Target, immunity protein Imm1 from Gammaproteobacteria: MKKQNKAHFNINFLDLPTTDSNDKLMYIDYFLNYDPNKWKKGSGGASFVYIEMDKIYSLVINEHSKYGFNLMYEPSHNGNGCYSLGDSSLLNEFIEDNEENFMPVGTYISADKAWLVVEDFLNNPKIASNRIQWVSDDDIEWNYDY

Starting design, a 92-residue minibinder: MKKKKLKPKAQTSEGKKEFLEFFLKEYFKEEEKELFEKLDSLDPYSNDVINTIFDFVVKQLRKEGFEIPKPLFRFVVFALAEKFIKKKRKEQ

This is the structural model for those sequences.
Amino acid sequence: MKKQNKAHFNINFLDLPTTDSNDKLMYIDYFLNYDPNKWKKGSGGASFVYIEMDKIYSLVINEHSKYGFNLMYEPSHNGNGCYSLGDSSLLNEFIEDNEENFMPVGTYISADKAWLVVEDFLNNPKIASNRIQWVSDDDIEWNYDY
Amino acid sequence: MKKKKLKPKAQTSEGKKEFLEFFLKEYFKEEEKELFEKLDSLDPYSNDVINTIFDFVVKQLRKEGFEIPKPLFRFVVFALAEKFIKKKRKEQ
């Protein structure tokens, strides 16, 4: 009996159609030739999802014109998520993103660092990129008032 | 309709698991049956499975007036996707 490998991507990037393409050329210029007007399209962010058997790995990206890029990496089956770490001294300052979520200012990183993470995810989605620092969602003090 | 907002701790790993159990038990019992019947008509290895689950969860959250963080929403969607894929694998 032939063993069936059911690994694939589900990628939603700004206003682009949903795709399973891991071709880096589709995404790289949005980060390395950063233009905030292009990031106003669609949801203003991106979702890179990798599915292998019944395991799901996700990298979610939200752009902020002032602070840069908030990235969340999560293997969804166990709820252990982490956020990009830009400045640990700003983890108790919160900003509302364009989706009405409150996120620590200290989790925003530069466009070129965000690209490193995207590139690493497209190459090996099963581990968090080691080219940036991360903070666990369990290590964030979620005490904002809304 | 009255909005249901979550406490900040819902964004931790334990909080996500607690919300998932609560939501599926109290607000998604009959809806899960309807969802899985709809998913059975799809290719289980297509991207349509995740997108269909997404739409169903959004519909139910809006119907019940939940306001939840996007990371928690994605956790619910992916948990249902994993549950469905596990079910289909056992049926083969």

The site spanned Imm1's strands around Val49, Ile56 and Met72, the loops carrying Asp54 and His77, and the tail from Asp137 to Tyr146. The binder lay against it mainly through helix 3, helped by two other helices and its loops. Nothing was measured: all structures and outcomes were computed. Each design carried binder mutations made on the reference, the best design up to that point.

## Design 1: N47M/I68V

Modeling suggested that N47M/I68V gained affinity, and it became the reference. In helix 2, Met47 gave up asparagine's hydrogen bond to target His8 but still packed against target Asn10. Binder loop position 68 made no lasting contact either way. Binder Tyr45 and Phe78 picked up target Ile51 and His77, respectively, which may have outweighed losses elsewhere.

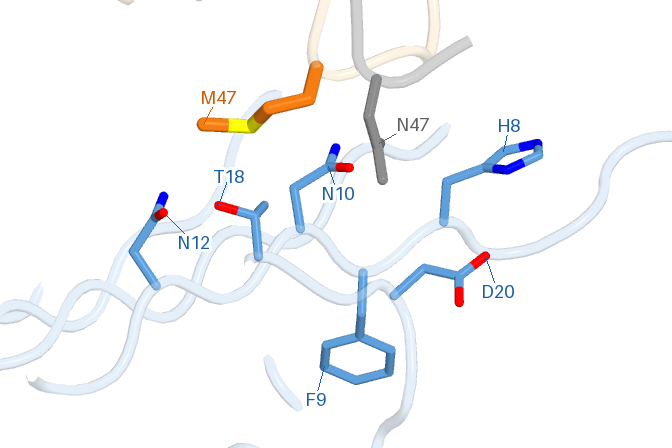
N47M near target His8, Asn10 and Thr18, with the old side chain gray, the new one orange and target residues blue. Only one of the repeated predictions is pictured each time, with dashes for its possible hydrogen bonds; the text counts only contacts that most of the models share.

## Design 2: S13D/F75M

The S13D/F75M variant was predicted to bind far worse, and could not be placed reliably. In helix 1, Ser13 had hydrogen-bonded to target Gly79 and Asp138; in helix 3, Phe75 had rested on target His77 and Gly79. Repulsion from Asp138 and loss of the flat ring were both plausible causes.

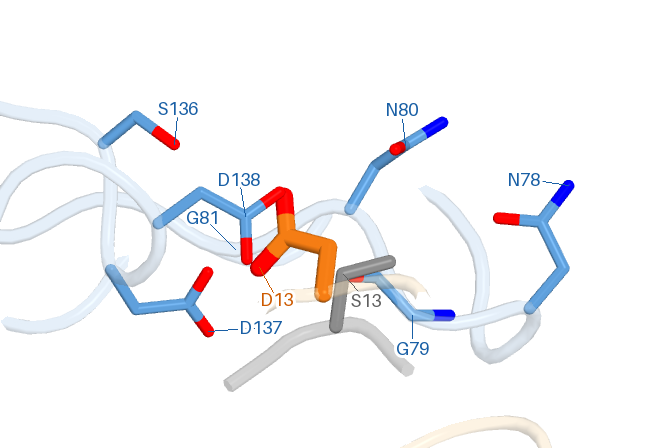
S13D, laid onto the reference pose, near target Gly79, Asp137 and Asp138.

## Design 3: E82D/K86Q

Predicted binding after E82D/K86Q was far weaker than the reference's. From helix 3, Glu82 had hydrogen-bonded to the backbone of target Ile56 and to His77, a span probably too long for aspartate, which only grazed the surface. Gln86 lost lysine's positive charge and most of its contact with target Asp54.

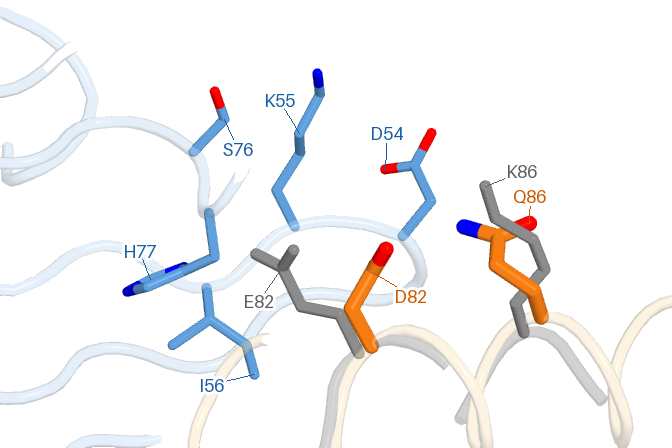
E82D/K86Q beside target Asp54, Ile56 and His77.

## Design 4: Y45I/E82D

Versus the reference, Y45I/E82D was expected to bind far worse, with no dependable binding mode. The binder's loop residue Tyr45 had covered target His8, Ile51 and Met53 and hydrogen-bonded to the Met53 backbone. Isoleucine has neither ring nor hydroxyl, though the shortened acid at 82 might alone have explained the drop.

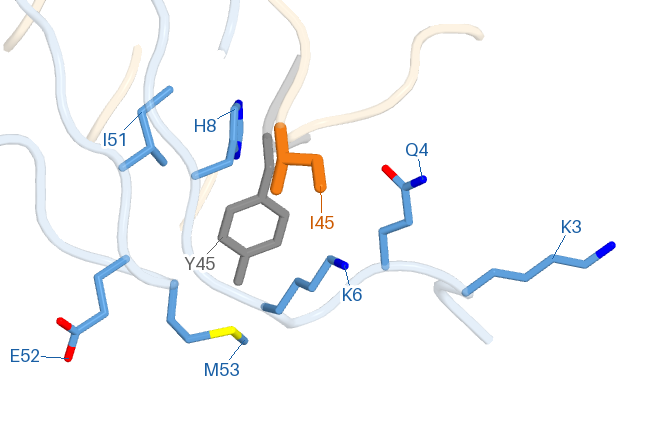
Y45I beside target His8, Ile51 and Met53.

## Design 5: Q11F/F78Q

Modeling suggested a large loss of affinity upon Q11F/F78Q. In the binder's opening loop, Phe11 kept target Trp142 and added Tyr144. In helix 3, Phe78 had spanned target Val49, Ile56, Ser58 and His77; glutamine formed hydrogen bonds there but left Val49 and His77. These new contacts apparently did not compensate.

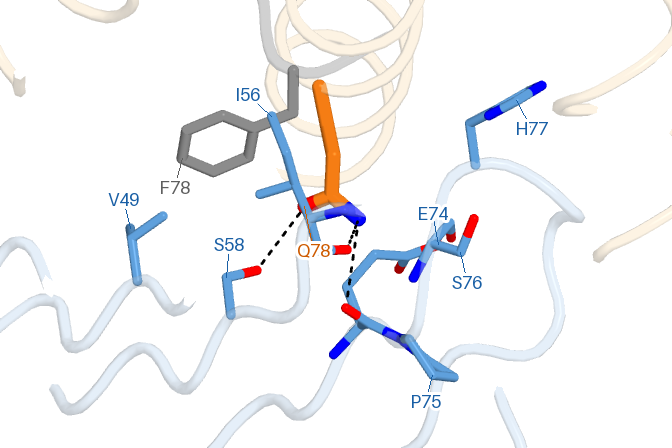
F78Q among target Val49, Ile56, Ser58 and Glu74.

## Design 6: F78H/R89F

For F78H/R89F, the prediction was about the same binding, and the reference stayed. Binder His78 packed only on target Ile56, and Phe89, late in helix 3, kept target Met53 but dropped Asp54. New hydrogen bonds from binder Ser13 and Glu82 may have offset the reduced packing.

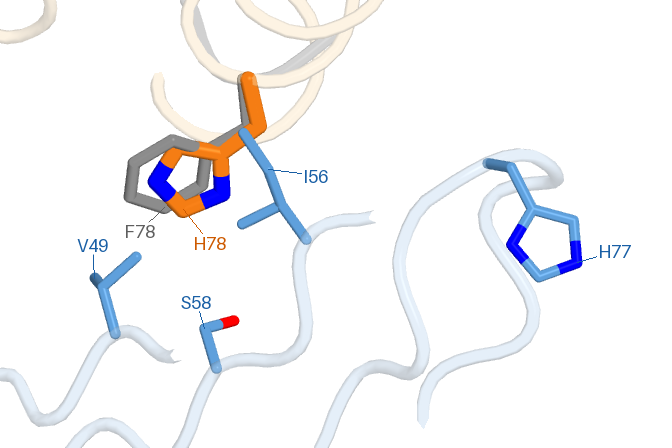
F78H near target Val49, Ile56, Ser58 and His77.

## Design 7: K5R/P8W

Modeled binding after K5R/P8W was on par with the reference, which was kept. In the opening loop, position 5 only skimmed the target's tail with either residue. Pro8 had sat against target Trp142 and Asn143, whereas the bulkier tryptophan merely brushed Tyr144. Binder Thr12 and Lys17 gained contacts, perhaps balancing this.

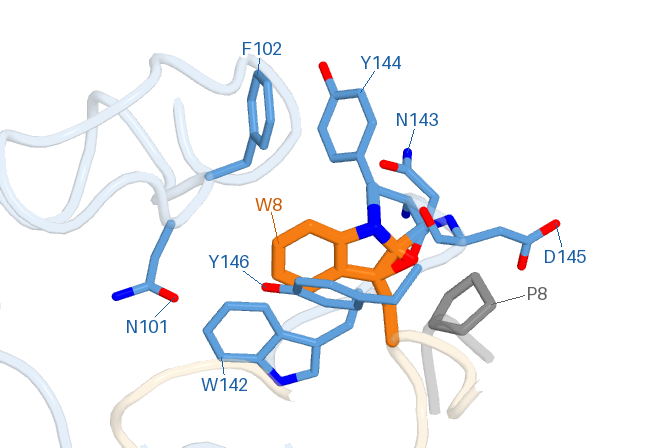
P8W near target Trp142, Asn143 and Tyr144.

## Design 8: F75L/A79T

Versus the reference, F75L/A79T bound far worse in the model. Binder Leu75 lost the ring's contacts with target His77 and Gly79, and Thr79 lost alanine's light touch on His77. Binder Phe78 also came off His77, suggesting a generally looser hold on this loop.

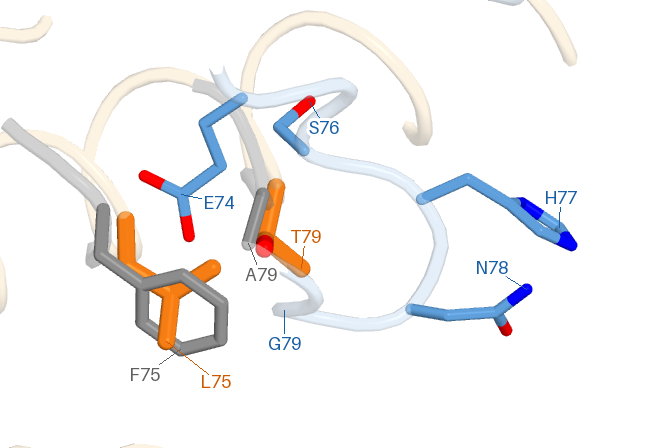
F75L/A79T beside target Glu74, His77 and Gly79.

## Design 9: P71W/I85H

Modeling suggested that P71W/I85H lost affinity. Early in helix 3, Pro71 had nestled against target Met72 and Met103; tryptophan, perhaps too large, lay on Asn101 instead. Further along, His85 kept isoleucine's contact with target Asp54 and added Ile56 and a hydrogen bond to the Met53 backbone, without rescuing the pair.

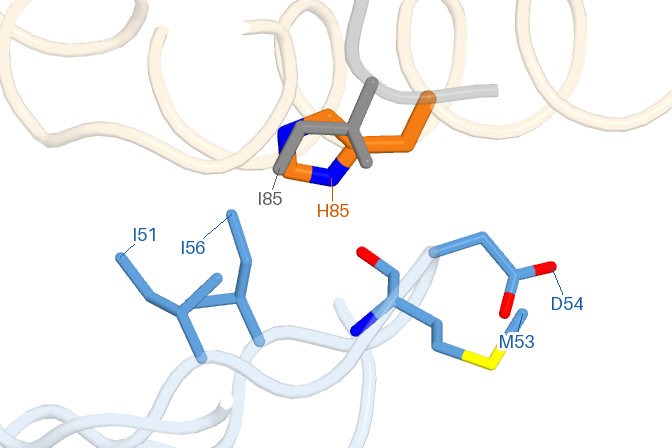
I85H beside target Met53, Asp54 and Ile56.

## Design 10: R74Y/R89L

The R74Y/R89L variant came out as a weaker predicted binder. In helix 3, Tyr74 kept target Val60 and added Ser47 but could not make arginine's salt bridge to Glu99. Binder Lys70 also left target Glu99 and Asn101. Leu89 kept arginine's packing partners, so the disturbance around Glu99 seemed the likelier cause.

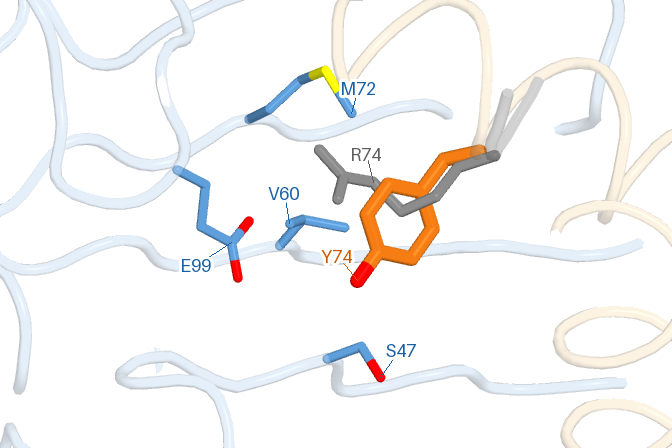
R74Y near target Ser47, Val60 and Glu99.

## Design 11: M47N/F78L

Computed binding after M47N/F78L was worse than the reference's. The restored Asn47 hydrogen-bonded to target Asn10 and touched Thr18, while Leu78 held only target Ile56. His78 had shrunk that contact equally without a predicted penalty, so lost packing alone did not explain the result.

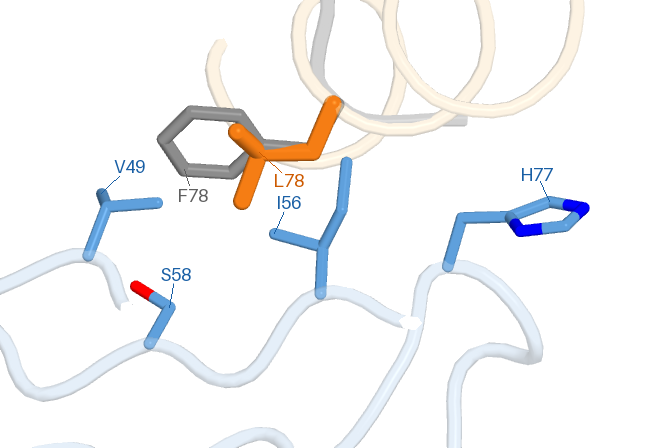
F78L near target Val49, Ile56, Ser58 and His77.

## Design 12: L6I/I50L

Versus the reference, L6I/I50L was predicted to bind far better, and it took over as reference. In the opening loop, Leu6 had made no lasting contact, but Ile6 hydrogen-bonded through its backbone to target Tyr146, which binder Lys5 and Glu67 also engaged. In helix 2, Ile50 had grazed target Val49 and Ile51, whereas leucine packed on Asn10. Isoleucine's preference for extended backbones may have helped secure the target's tail.

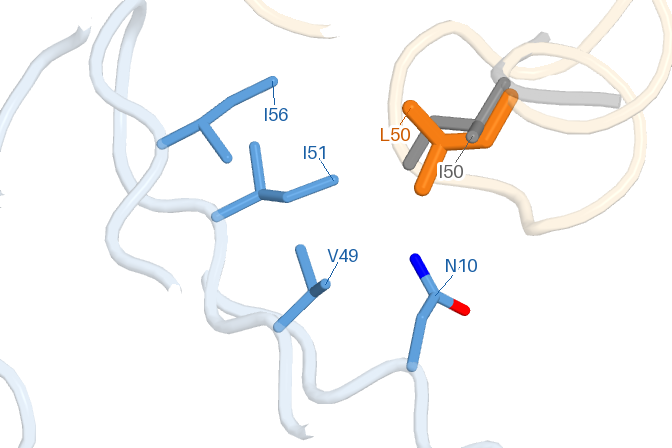
I50L near target Asn10, Val49 and Ile51.

## Design 13: S46T/P71D

Modeling suggested a steep loss of affinity upon S46T/P71D, with no trustworthy placement. The binder's loop residue Ser46 had hardly met target Asn10. Asp71 put a charge where proline had lain against target Met72 and Met103, probably the costlier change.

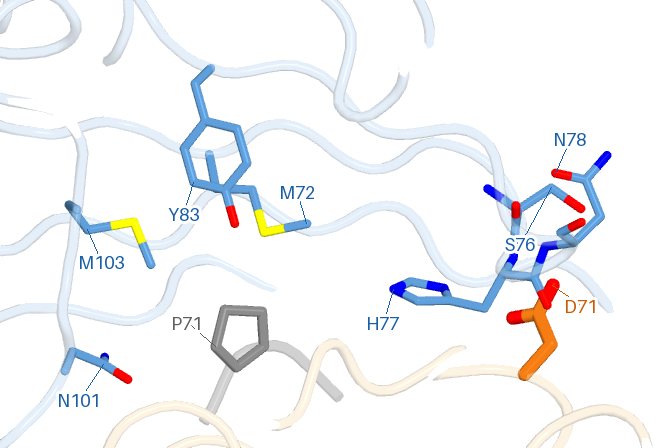
P71D, laid onto the reference pose, near target Met72, Tyr83 and Met103.

## Design 14: L50R/K70R

The L50R/K70R variant was expected to bind about equally well and was not adopted. Binder Arg50 kept target Asn10 and added Val49. At the start of helix 3, Arg70 still packed on target Asn101 but lost lysine's hydrogen bond to it and the salt bridge to Glu99. Either these bonds mattered little or Arg50 compensated.

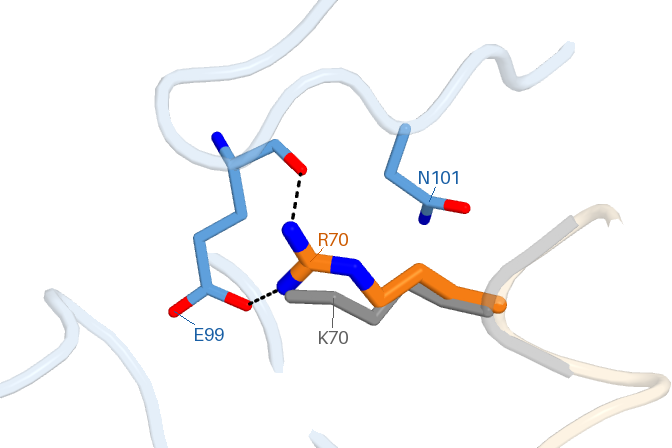
K70R beside target Glu99 and Asn101.

## Design 15: F75M/F78L

Predicted binding after F75M/F78L was far below the reference's, and the binder's position was uncertain. Both rings had met target His77, with Phe75 extending to Asn78 and Gly79, and Phe78 to Val49, Ile56 and Ser58. The replacements were still hydrophobic, suggesting that aromatic shape mattered here.

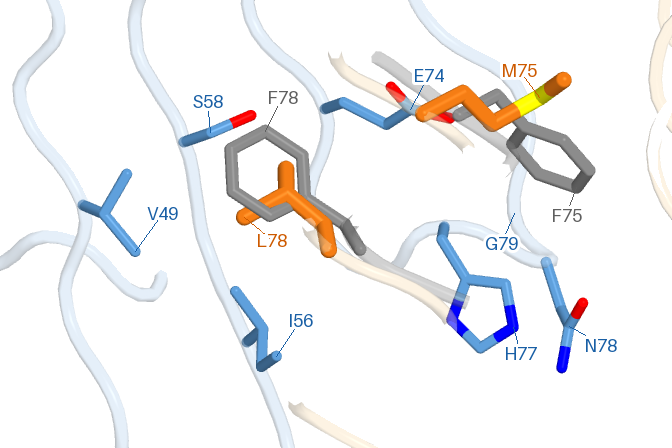
F75M/F78L near target Val49, Ile56, His77 and Gly79.

## Design 16: K9Q/Q11F

Versus the reference, K9Q/Q11F was modeled as binding far worse. Loop position 9 only brushed target Trp142 before and after. Phe11 stayed on Trp142 but lacked glutamine's hydrogen bond to target Tyr144, and the bonds from binder residues 5, 6 and 67 to target Tyr146 disappeared. Both Q11F designs fared badly, hinting that glutamine helped organize this region.

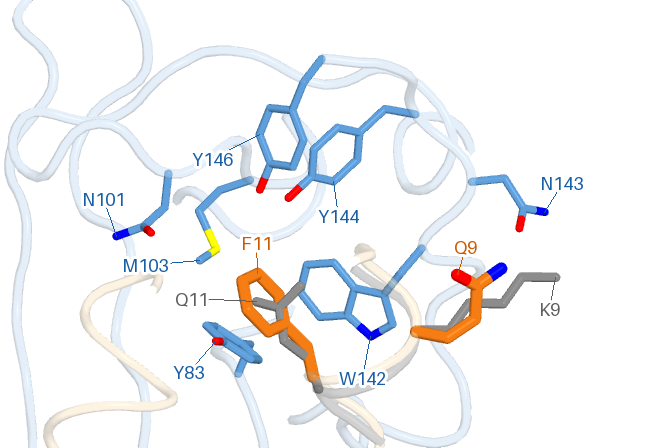
K9Q/Q11F near target Trp142, Tyr144 and Tyr146.

## What the predictions favored

Design 12 was the best overall, carrying L6I/N47M/I50L/I68V and predicted to bind far better than the start, with a confidently modeled interface.

Final sequence: MKKKKIKPKAQTSEGKKEFLEFFLKEYFKEEEKELFEKLDSLDPYSMDVLNTIFDFVVKQLRKEGFEVPKPLFRFVVFALAEKFIKKKRKEQ

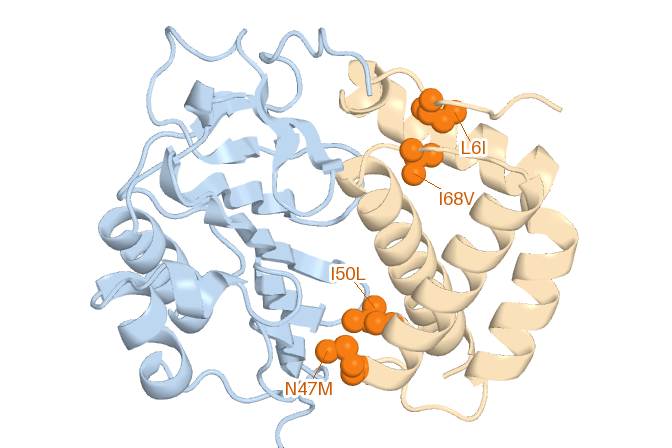
The final complex, with the target pale blue, the binder pale orange and side chains differing from the start as orange spheres.

Mutations always came in pairs, so preferences at single positions remained inferences. In binder helix 3, the predictions favored compact, nonpolar Pro71 against target Met72 and Met103, aromatic Phe75 on the His77 loop, and Glu82 long enough to reach the Ile56 and His77 backbones. Position 78 appeared to want a ring over target Ile56, with histidine tolerated in one pairing, and Arg74 fared better than tyrosine near target Val60 and Glu99.

Elsewhere, the models favored binder Tyr45 over target His8, Ile51 and Met53, Met47 and Leu50 against target Asn10, and a small, neutral Ser13 by target Asp138. The target's tail was best held by binder Gln11 bonding to Tyr144 and the backbone around Ile6 bonding to Tyr146.

Binder positions 5, 8, 50, 70 and 89 each accepted a substitution with little predicted change. The predictions argued against an acid at 13 or 71, bulk at 71, phenylalanine at 11, a shorter acid at 82, and nonaromatic side chains at 45, 75 or 78.